Side-chain choices for an antibody Fv against HycH

An asparagine at the end of a helix is the landmark of this site on HycH, a formate hydrogenlyase maturation protein from Gammaproteobacteria. The starting Fv surrounds it with heavy-chain loops, while the light chain lies against a neighbouring helix. Every structure and binding outcome here comes from prediction, with nothing measured.

Target sequence: MADQVFFYRLSRKFVDEQFDVPEEAKEVMYYSLAIGHHLGIVDCLSADLVCPLTGYRDWVAKLPEGSEARRKMEGFLTFGEITVYREHCHMLACAFDRLRKAQGVLDEQQLGWTDTFMDQLTALYNDPHMYLMVRSR

Starting Fv: VH: EVQLVQSGAEVKKPGESLKISCKGSGYKFTYYIIGWVRQMPGKGLEWMGMIIPSNSETYYSEKFKVQVTISADKSISTAYLQWSSLKASDTAMYYCARQGRNILEPLAYWGQGTLVTVSS VL: DIVMTQTPLSLSVTPGQPASISCRSSQSLVYSDGYSGLHWYLQKPGQSPQLLIYEASNRYSGVPDRFSGSGSGTDFTLKISRVEAEDVGVYYCMQSLNNIYTFGQGTKVEIK

A model of the two together, with the target as the first chain:
Amino acid sequence: MADQVFFYRLSRKFVDEQFDVPEEAKEVMYYSLAIGHHLGIVDCLSADLVCPLTGYRDWVAKLPEGSEARRKMEGFLTFGEITVYREHCHMLACAFDRLRKAQGVLDEQQLGWTDTFMDQLTALYNDPHMYLMVRSR
Amino acid sequence: EVQLVQSGAEVKKPGESLKISCKGSGYKFTYYIIGWVRQMPGKGLEWMGMIIPSNSETYYSEKFKVQVTISADKSISTAYLQWSSLKASDTAMYYCARQGRNILEPLAYWGQGTLVTVSS
Amino acid sequence: DIVMTQTPLSLSVTPGQPASISCRSSQSLVYSDGYSGLHWYLQKPGQSPQLLIYEASNRYSGVPDRFSGSGSGTDFTLKISRVEAEDVGVYYCMQSLNNIYTFGQGTKVEIK
């Protein structure tokens, strides 16, 4: 089984505002709190983007060396997890927009991952309660 | 394919209420903001406001803040623009518009427009 | 609200000649990463508006390369290197820096 990278879209609204948690999200929230790491809730049944670890590494390596975007995404490879908040969205969107417009750089699969990731960044930017968590499980 | 289809033209009298619609298809409705733009006859574009469908938060241009209500129904992927009491000065073409595929491209997809005519 | 001011408001251009439209904002449109939340739209006669340029200088999909945008901060320019008959319409700048967007007044471009 190949290792996979999961992009979870989470909302702080349920935790920060102490609203009732949807039933489908309770298990994920419980696991998140049990590991002491998250204040958000995974949208139930959706890691909105999943890619193989080897694919993730190759995809991130196509970002310009030394760029803030590459450093951010490489953080997952170094620390096993990264969190993307609203303040990261514009910088990442600029980098990936430029990358997908560069002819011959991304393959069809990587273009698909980029398009999906760009959709997630848009959702985060529009809703300040949301953030992404990129994890190996 | 992303499409925004607006409700049909309206002819109204001053004082009447009106709710026009913008139905989105071909995308995840809750991911993208929907904005409304007014164009009075022979005039330029005026951004009226927008809604974030995921949480129903709205933002209005100061000019339109008390003039209209923007809302959405996520279950049918539809945004609305509503007046409680129309004035003759509300005669205009009204467009809905959606963000492009990233935050860099605001108002990239446009509806066909809804002509509203208010006359006594 | 951020005020967007376009000049000129009307422009009559001989086919094949260049055209230039200026847009000025009442405050800086620059993000912390150096990009500007400034966009250009064209509304052809009888049509809905269409996006031409996003983030000051990036052409939207399908836009001919005779259209170019430049500028940063508060002063922006749209250039058409060779105006064609299909370029007739009203051009608008729009800012999207915050959650309150604003359009410029529009610049009508005619062929003559």

Numbering is sequential along each chain, which makes the landmark target N126. Each candidate is built on the current lead, initially the starting Fv, and compared with it. Mutations come in pairs, so their individual effects are uncertain.

1. Light-chain Y31R and D33G change two CDR-L1 residues that lie against target H90, with the aspartate also hydrogen bonding to it. The candidate ranks about the same, and the lead stays. The arginine only grazes target H90 and Y125, the glycine has no steady contact, and other light-chain hydrogen bonds to target H90 and R98 disappear. These bonds apparently contribute little.

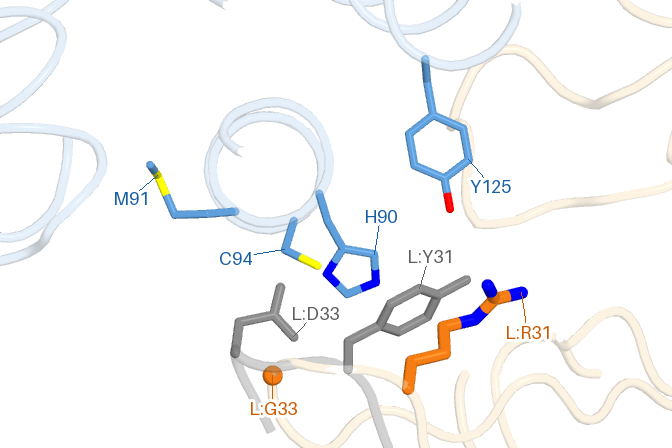
Light-chain Y31R and D33G near target H90 and Y125, with old side chains gray, new ones orange and target residues blue. In every panel, a dashed line is a polar contact in that particular model; the description keeps to bonds found in a majority of the models.

2. Heavy-chain N55H replaces a CDR-H2 residue that brushes target D127, and R101M removes a CDR-H3 salt bridge to target D115. Predicted binding is essentially unchanged, so neither is kept. The histidine rests against target D127, while the methionine skims the area around target D115. Either the salt bridge is dispensable or the new contact offsets its loss.

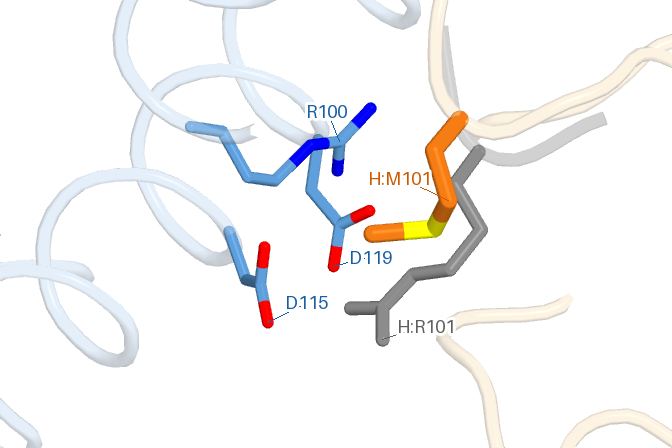
Heavy-chain R101M beside target R100, D115 and D119.

3. Light-chain Y54N replaces a framework tyrosine hydrogen bonded to target D97 and K101, while N58E alters a CDR-L2 residue just reaching target K101. The modelled interface holds level, and the lead is unchanged. The asparagine makes no lasting contact, but the glutamate forms a salt bridge with target R98, plausibly an even trade.

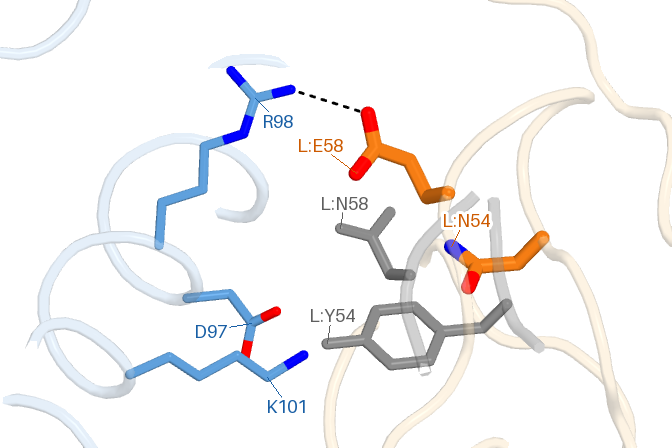
Light-chain Y54N and N58E with target D97, R98 and K101.

4. Heavy-chain I52N and Q99H both concern target N126, which the CDR-H2 isoleucine leans against and the CDR-H3 glutamine hydrogen bonds to. This candidate is predicted to bind far worse. It cannot be placed reliably on the target, so its contacts are unknown. A reasonable inference is that target N126 needs its nonpolar cover, its matched hydrogen-bond partner, or both.

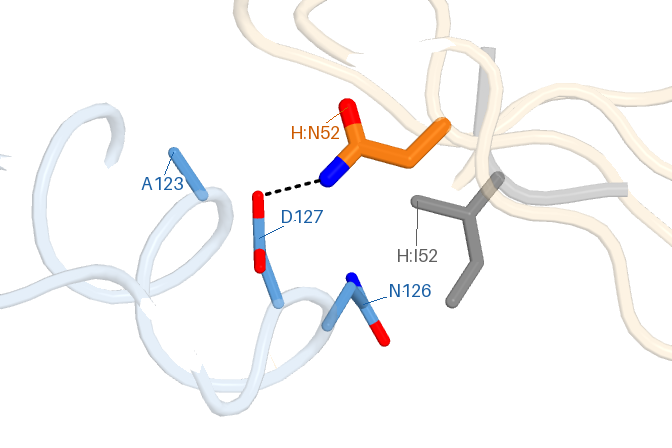
Heavy-chain I52N near target A123, N126 and D127.

5. Heavy-chain Y31F removes a CDR-H1 hydroxyl that bonds to target D48, and I103P replaces a CDR-H3 residue nestled among target C89, H90, A93, T122 and Y125. The modelled interface improves, making this the current lead. The phenylalanine keeps the packing against target R9, D119 and A123 and the backbone hydrogen bond to target N126. The proline sits against target A93, L121, T122 and Y125. It may helpfully stiffen the loop, even though neighbouring heavy-chain L104 loses some packing.

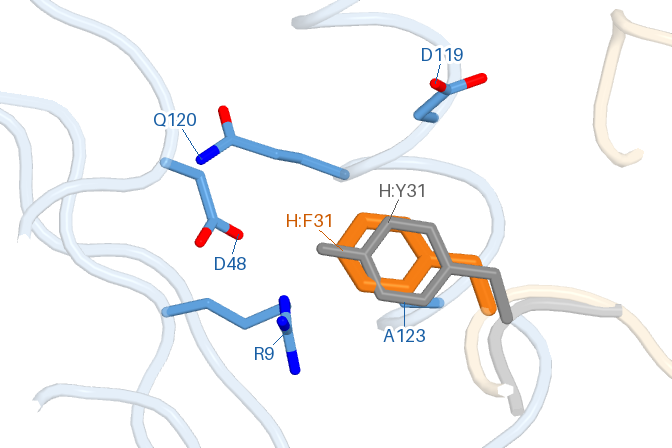
Heavy-chain Y31F among target R9, D48, D119 and A123.

6. Heavy-chain P103N replaces that proline beside target A93 and Y125, and light-chain Y35S removes a CDR-L1 ring that touches and hydrogen bonds to target H90. The pair ranks far worse, and no trustworthy pose emerges. Both mutations exchange a ring for a small polar group, which probably sacrifices packing.

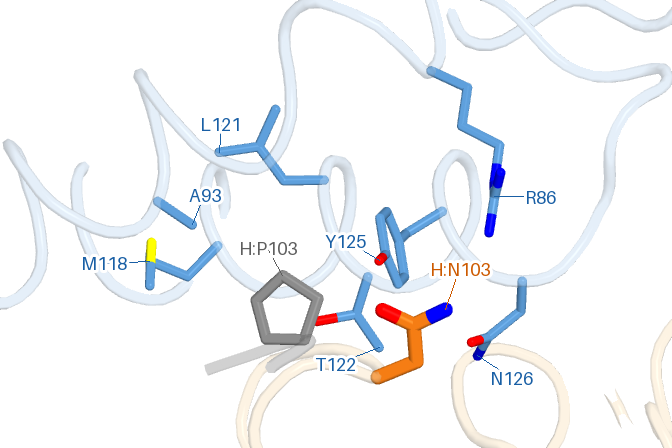
Heavy-chain P103N, overlaid on the earlier pose, with target A93, L121, T122 and Y125.

7. Heavy-chain F31W enlarges the ring lying on target R9, D119 and A123, while L104S shortens the CDR-H3 residue against target H90 and Y125. The result is expected to be a much weaker binder. The tryptophan additionally reaches target D48 and Q120, and the serine hydrogen bonds to target H90. Losing the leucine's nonpolar surface may outweigh these gains, or the larger ring may fit awkwardly.

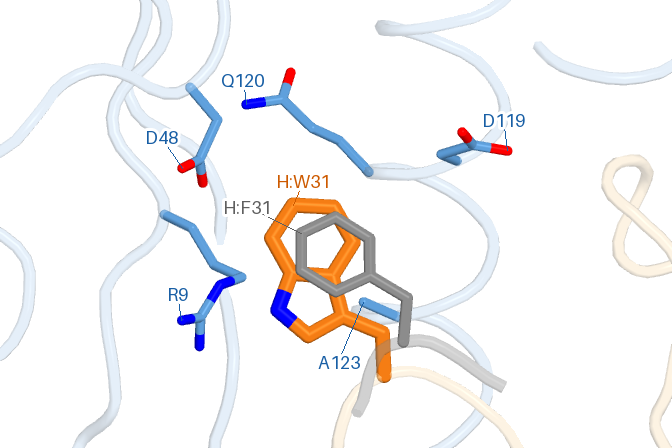
Heavy-chain F31W with target R9, D48, D119, Q120 and A123.

8. Heavy-chain Y32N removes a CDR-H1 ring that contacts target T122 and hydrogen bonds to target D119; light-chain S36T changes a residue with no steady target contact. Together they are predicted to strengthen binding, and both carry forward. The asparagine only brushes target T122 and N126, and the threonine stays out of contact. Elsewhere, heavy-chain K28 gains a salt bridge to target D48, and heavy-chain I52 and L104 settle against target N126 and A93, respectively. Removing the bulky ring may let its neighbours seat better.

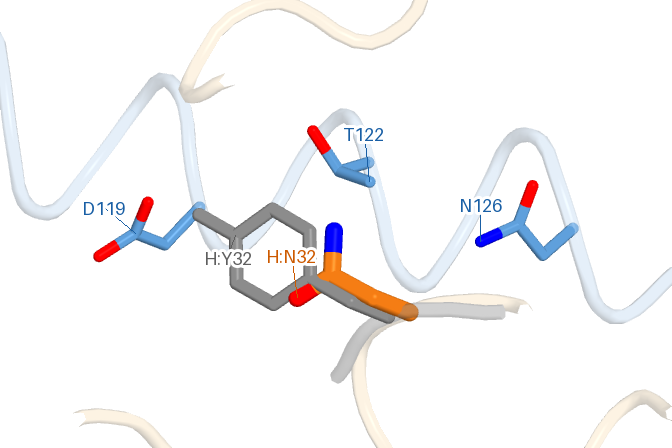
Heavy-chain Y32N beside target D119, T122 and N126.

9. Heavy-chain N32Q lengthens the residue skimming target T122 and N126, and N102H replaces a CDR-H3 asparagine that bonds to target D97 and touches target M118. The modelled interface deteriorates sharply. The glutamine bonds to the backbone of target D119, and the histidine meets target A93, D97 and M118 without the old hydrogen bond. Heavy-chain F31 and I52 lose their hold on target N126, suggesting that the added bulk displaces useful contacts.

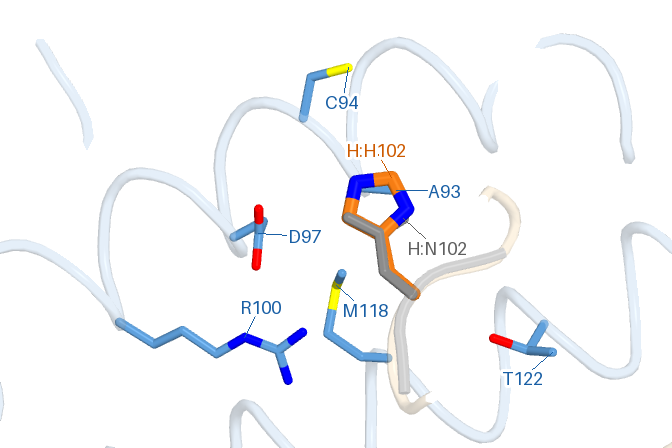
Heavy-chain N102H among target A93, D97 and M118.

10. Heavy-chain F31Y and N32Y restore the starting tyrosines, replacing the ring on target R9, D119, Q120 and A123 and the asparagine near target T122. This candidate ranks worse. The tyrosines hydrogen bond to target R9, D48 and D119, but heavy-chain K28 loses its salt bridge and heavy-chain L104 leaves target Y125. Surface hydrogen bonds compete with water, so they may not repay those losses.

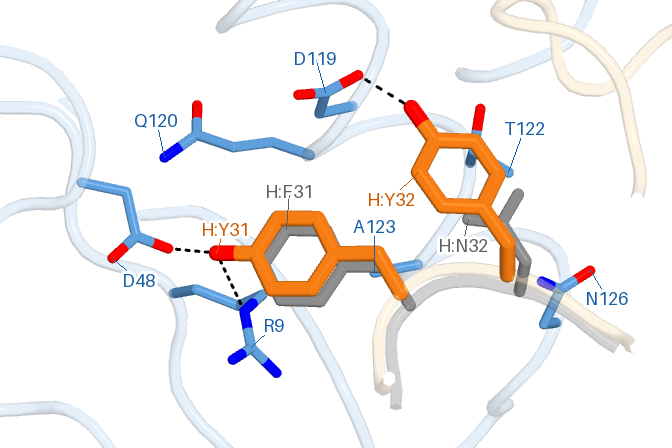
Heavy-chain F31Y and N32Y with target R9, D48, D119 and T122.

11. Heavy-chain N102Y and P103T replace the asparagine bonded to target D97 and the proline against target A93, L121, T122 and Y125. They are predicted to weaken binding greatly. The tyrosine bonds to target R100 and touches target M118, but the threonine retains only target Y125. Heavy-chain L104 moves from target H90 and Y125 to C94 and D97, so the loop probably sits less favorably.

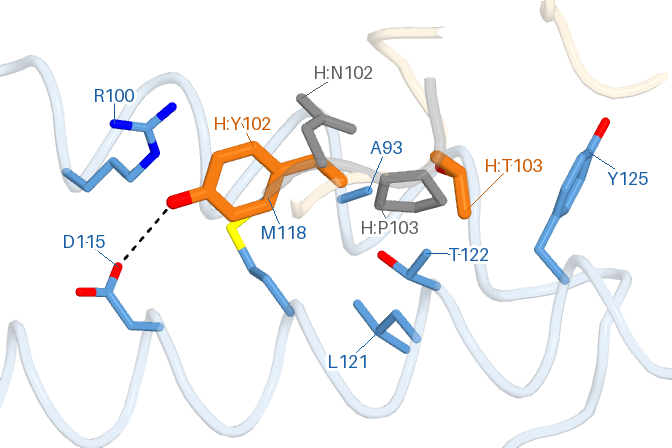
Heavy-chain N102Y and P103T near target R100, M118 and Y125.

12. Heavy-chain N102E and P103G change the same residues, which face target D97 and M118 and the patch around target A93 and Y125. A far weaker binder is expected, and its pose is too uncertain to read. The glutamate could be repelled by target D97, while glycine would remove packing surface and loosen the loop.

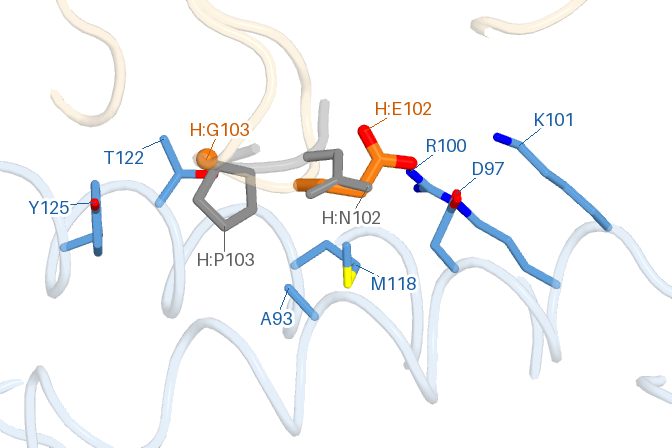
Heavy-chain N102E and P103G with target A93, D97, M118 and Y125.

13. Heavy-chain R101Y replaces an arginine that now forms salt bridges with target D115 and D119 and a backbone hydrogen bond with target R100. Light-chain Y31D changes a residue that no longer has a steady contact. The candidate is predicted to bind better and becomes the current lead. In a shifted pose, the new tyrosine lies across target D97, R100, D115 and M118 and hydrogen bonds to target D115, while the new aspartate makes no lasting contact. Broader packing may explain the gain, despite the loss of polar links from heavy-chain K28, S54 and N102.

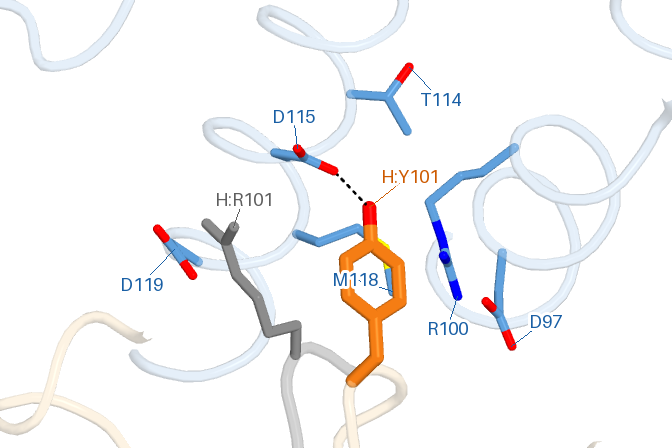
Heavy-chain R101Y among target D97, R100, D115 and M118.

14. Heavy-chain P103I returns isoleucine to the spot against target A93, T122 and Y125, and light-chain Y35L replaces the ring on target H90. The modelled interface deteriorates markedly. The isoleucine adds target C89 and H90 to its contacts, and the leucine still meets target H90. However, the pose shifts, with heavy-chain Y101 leaving target D97 and heavy-chain L104 leaving target H90 and Y125. Proline's value may lie in positioning its neighbours.

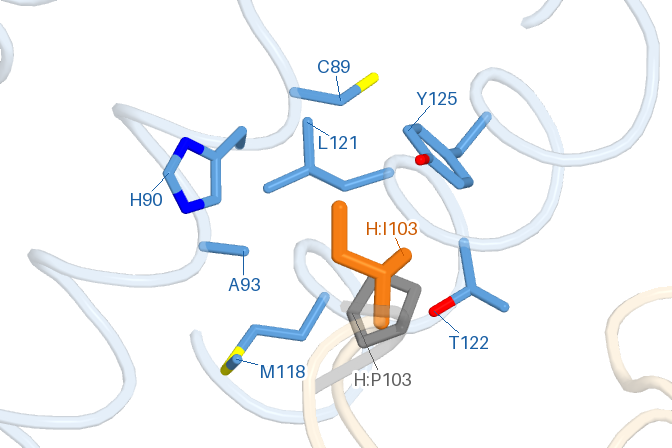
Heavy-chain P103I with target C89, H90, A93, T122 and Y125.

15. Heavy-chain F31D replaces the ring on target R9, D119 and A123, while E105K reverses a negative CDR-H3 charge close to target D97. This pair ranks far worse, with no dependable placement on the target. The lysine looks electrostatically sensible, but losing the ring and putting a carboxylate near target D119 may overwhelm any benefit.

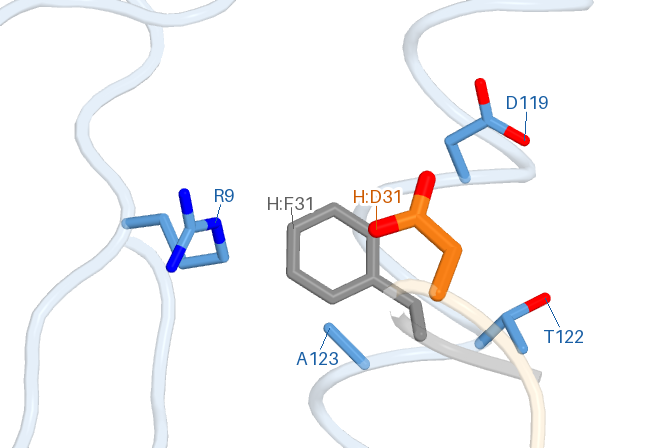
Heavy-chain F31D, overlaid on the earlier pose, beside target R9, D119 and A123.

16. Heavy-chain I33N changes a CDR-H1 residue resting on target N126, and Y101Q removes the ring spanning target D97, R100, D115 and M118. The candidate is predicted to bind much worse. The asparagine touches and hydrogen bonds to target N126, but heavy-chain I52 slips from there to target D127. The glutamine makes only a backbone hydrogen bond to target R100. Polar bonds seem a poor substitute for the lost packing.

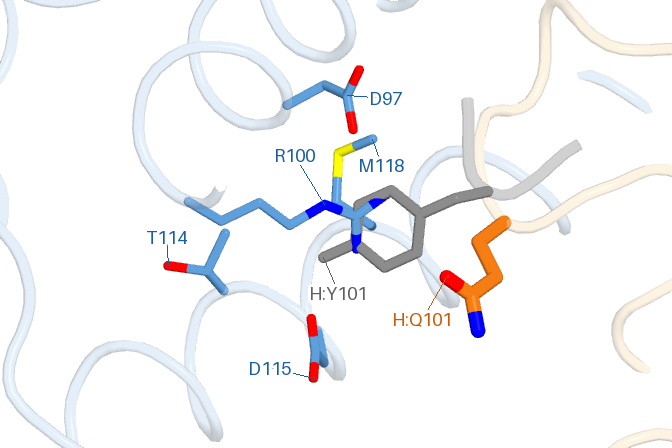
Heavy-chain Y101Q near target D97, R100, D115 and M118.

Candidate 13 is the overall best, ranking far better than the start with a confidently predicted interface. It carries heavy-chain Y31F, Y32N, R101Y and I103P, plus light-chain Y31D and S36T.

Final Fv: VH: EVQLVQSGAEVKKPGESLKISCKGSGYKFTFNIIGWVRQMPGKGLEWMGMIIPSNSETYYSEKFKVQVTISADKSISTAYLQWSSLKASDTAMYYCARQGYNPLEPLAYWGQGTLVTVSS VL: DIVMTQTPLSLSVTPGQPASISCRSSQSLVDSDGYTGLHWYLQKPGQSPQLLIYEASNRYSGVPDRFSGSGSGTDFTLKISRVEAEDVGVYYCMQSLNNIYTFGQGTKVEIK

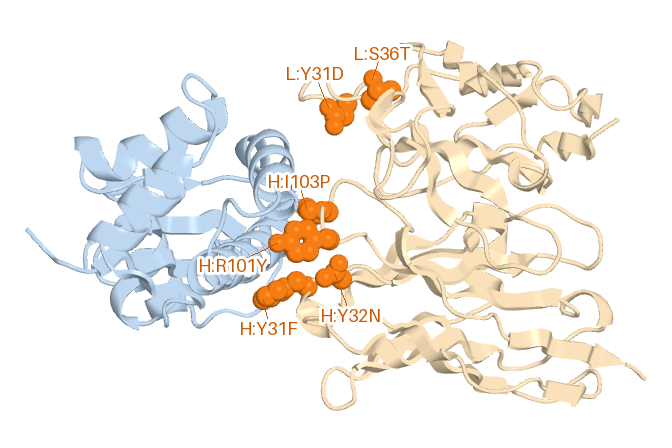
The whole final complex, with the target pale blue, the binder pale orange and side chains that differ from the start as orange spheres.

The predictions favor an interface carried mainly by the heavy chain. Around target N126, they favor nonpolar heavy-chain I33 and I52, with Q99 as a hydrogen-bond partner. Nearby, heavy-chain position 31 suits a phenylalanine against target R9, D119 and A123, and position 32 a compact asparagine. In CDR-H3, the preferred run is aromatic Y101 over target R100 and M118, small N102, rigid P103 against target A93, T122 and Y125, and hydrophobic L104 on target H90 and Y125.

Light-chain Y35 and E55 support the contact with target H90, and light-chain D33 pairs with target R86. Several light-chain polar contacts appear exchangeable, although both candidates that replace light-chain Y35 rank far worse, each alongside a change at heavy-chain 103.

Within the limits of paired mutations, the predictions argue against making the heavy-chain packing residues small and polar, enlarging heavy-chain N32 or N102, or replacing heavy-chain P103. An extra hydrogen bond seldom appears worthwhile here if the surrounding packing is disturbed.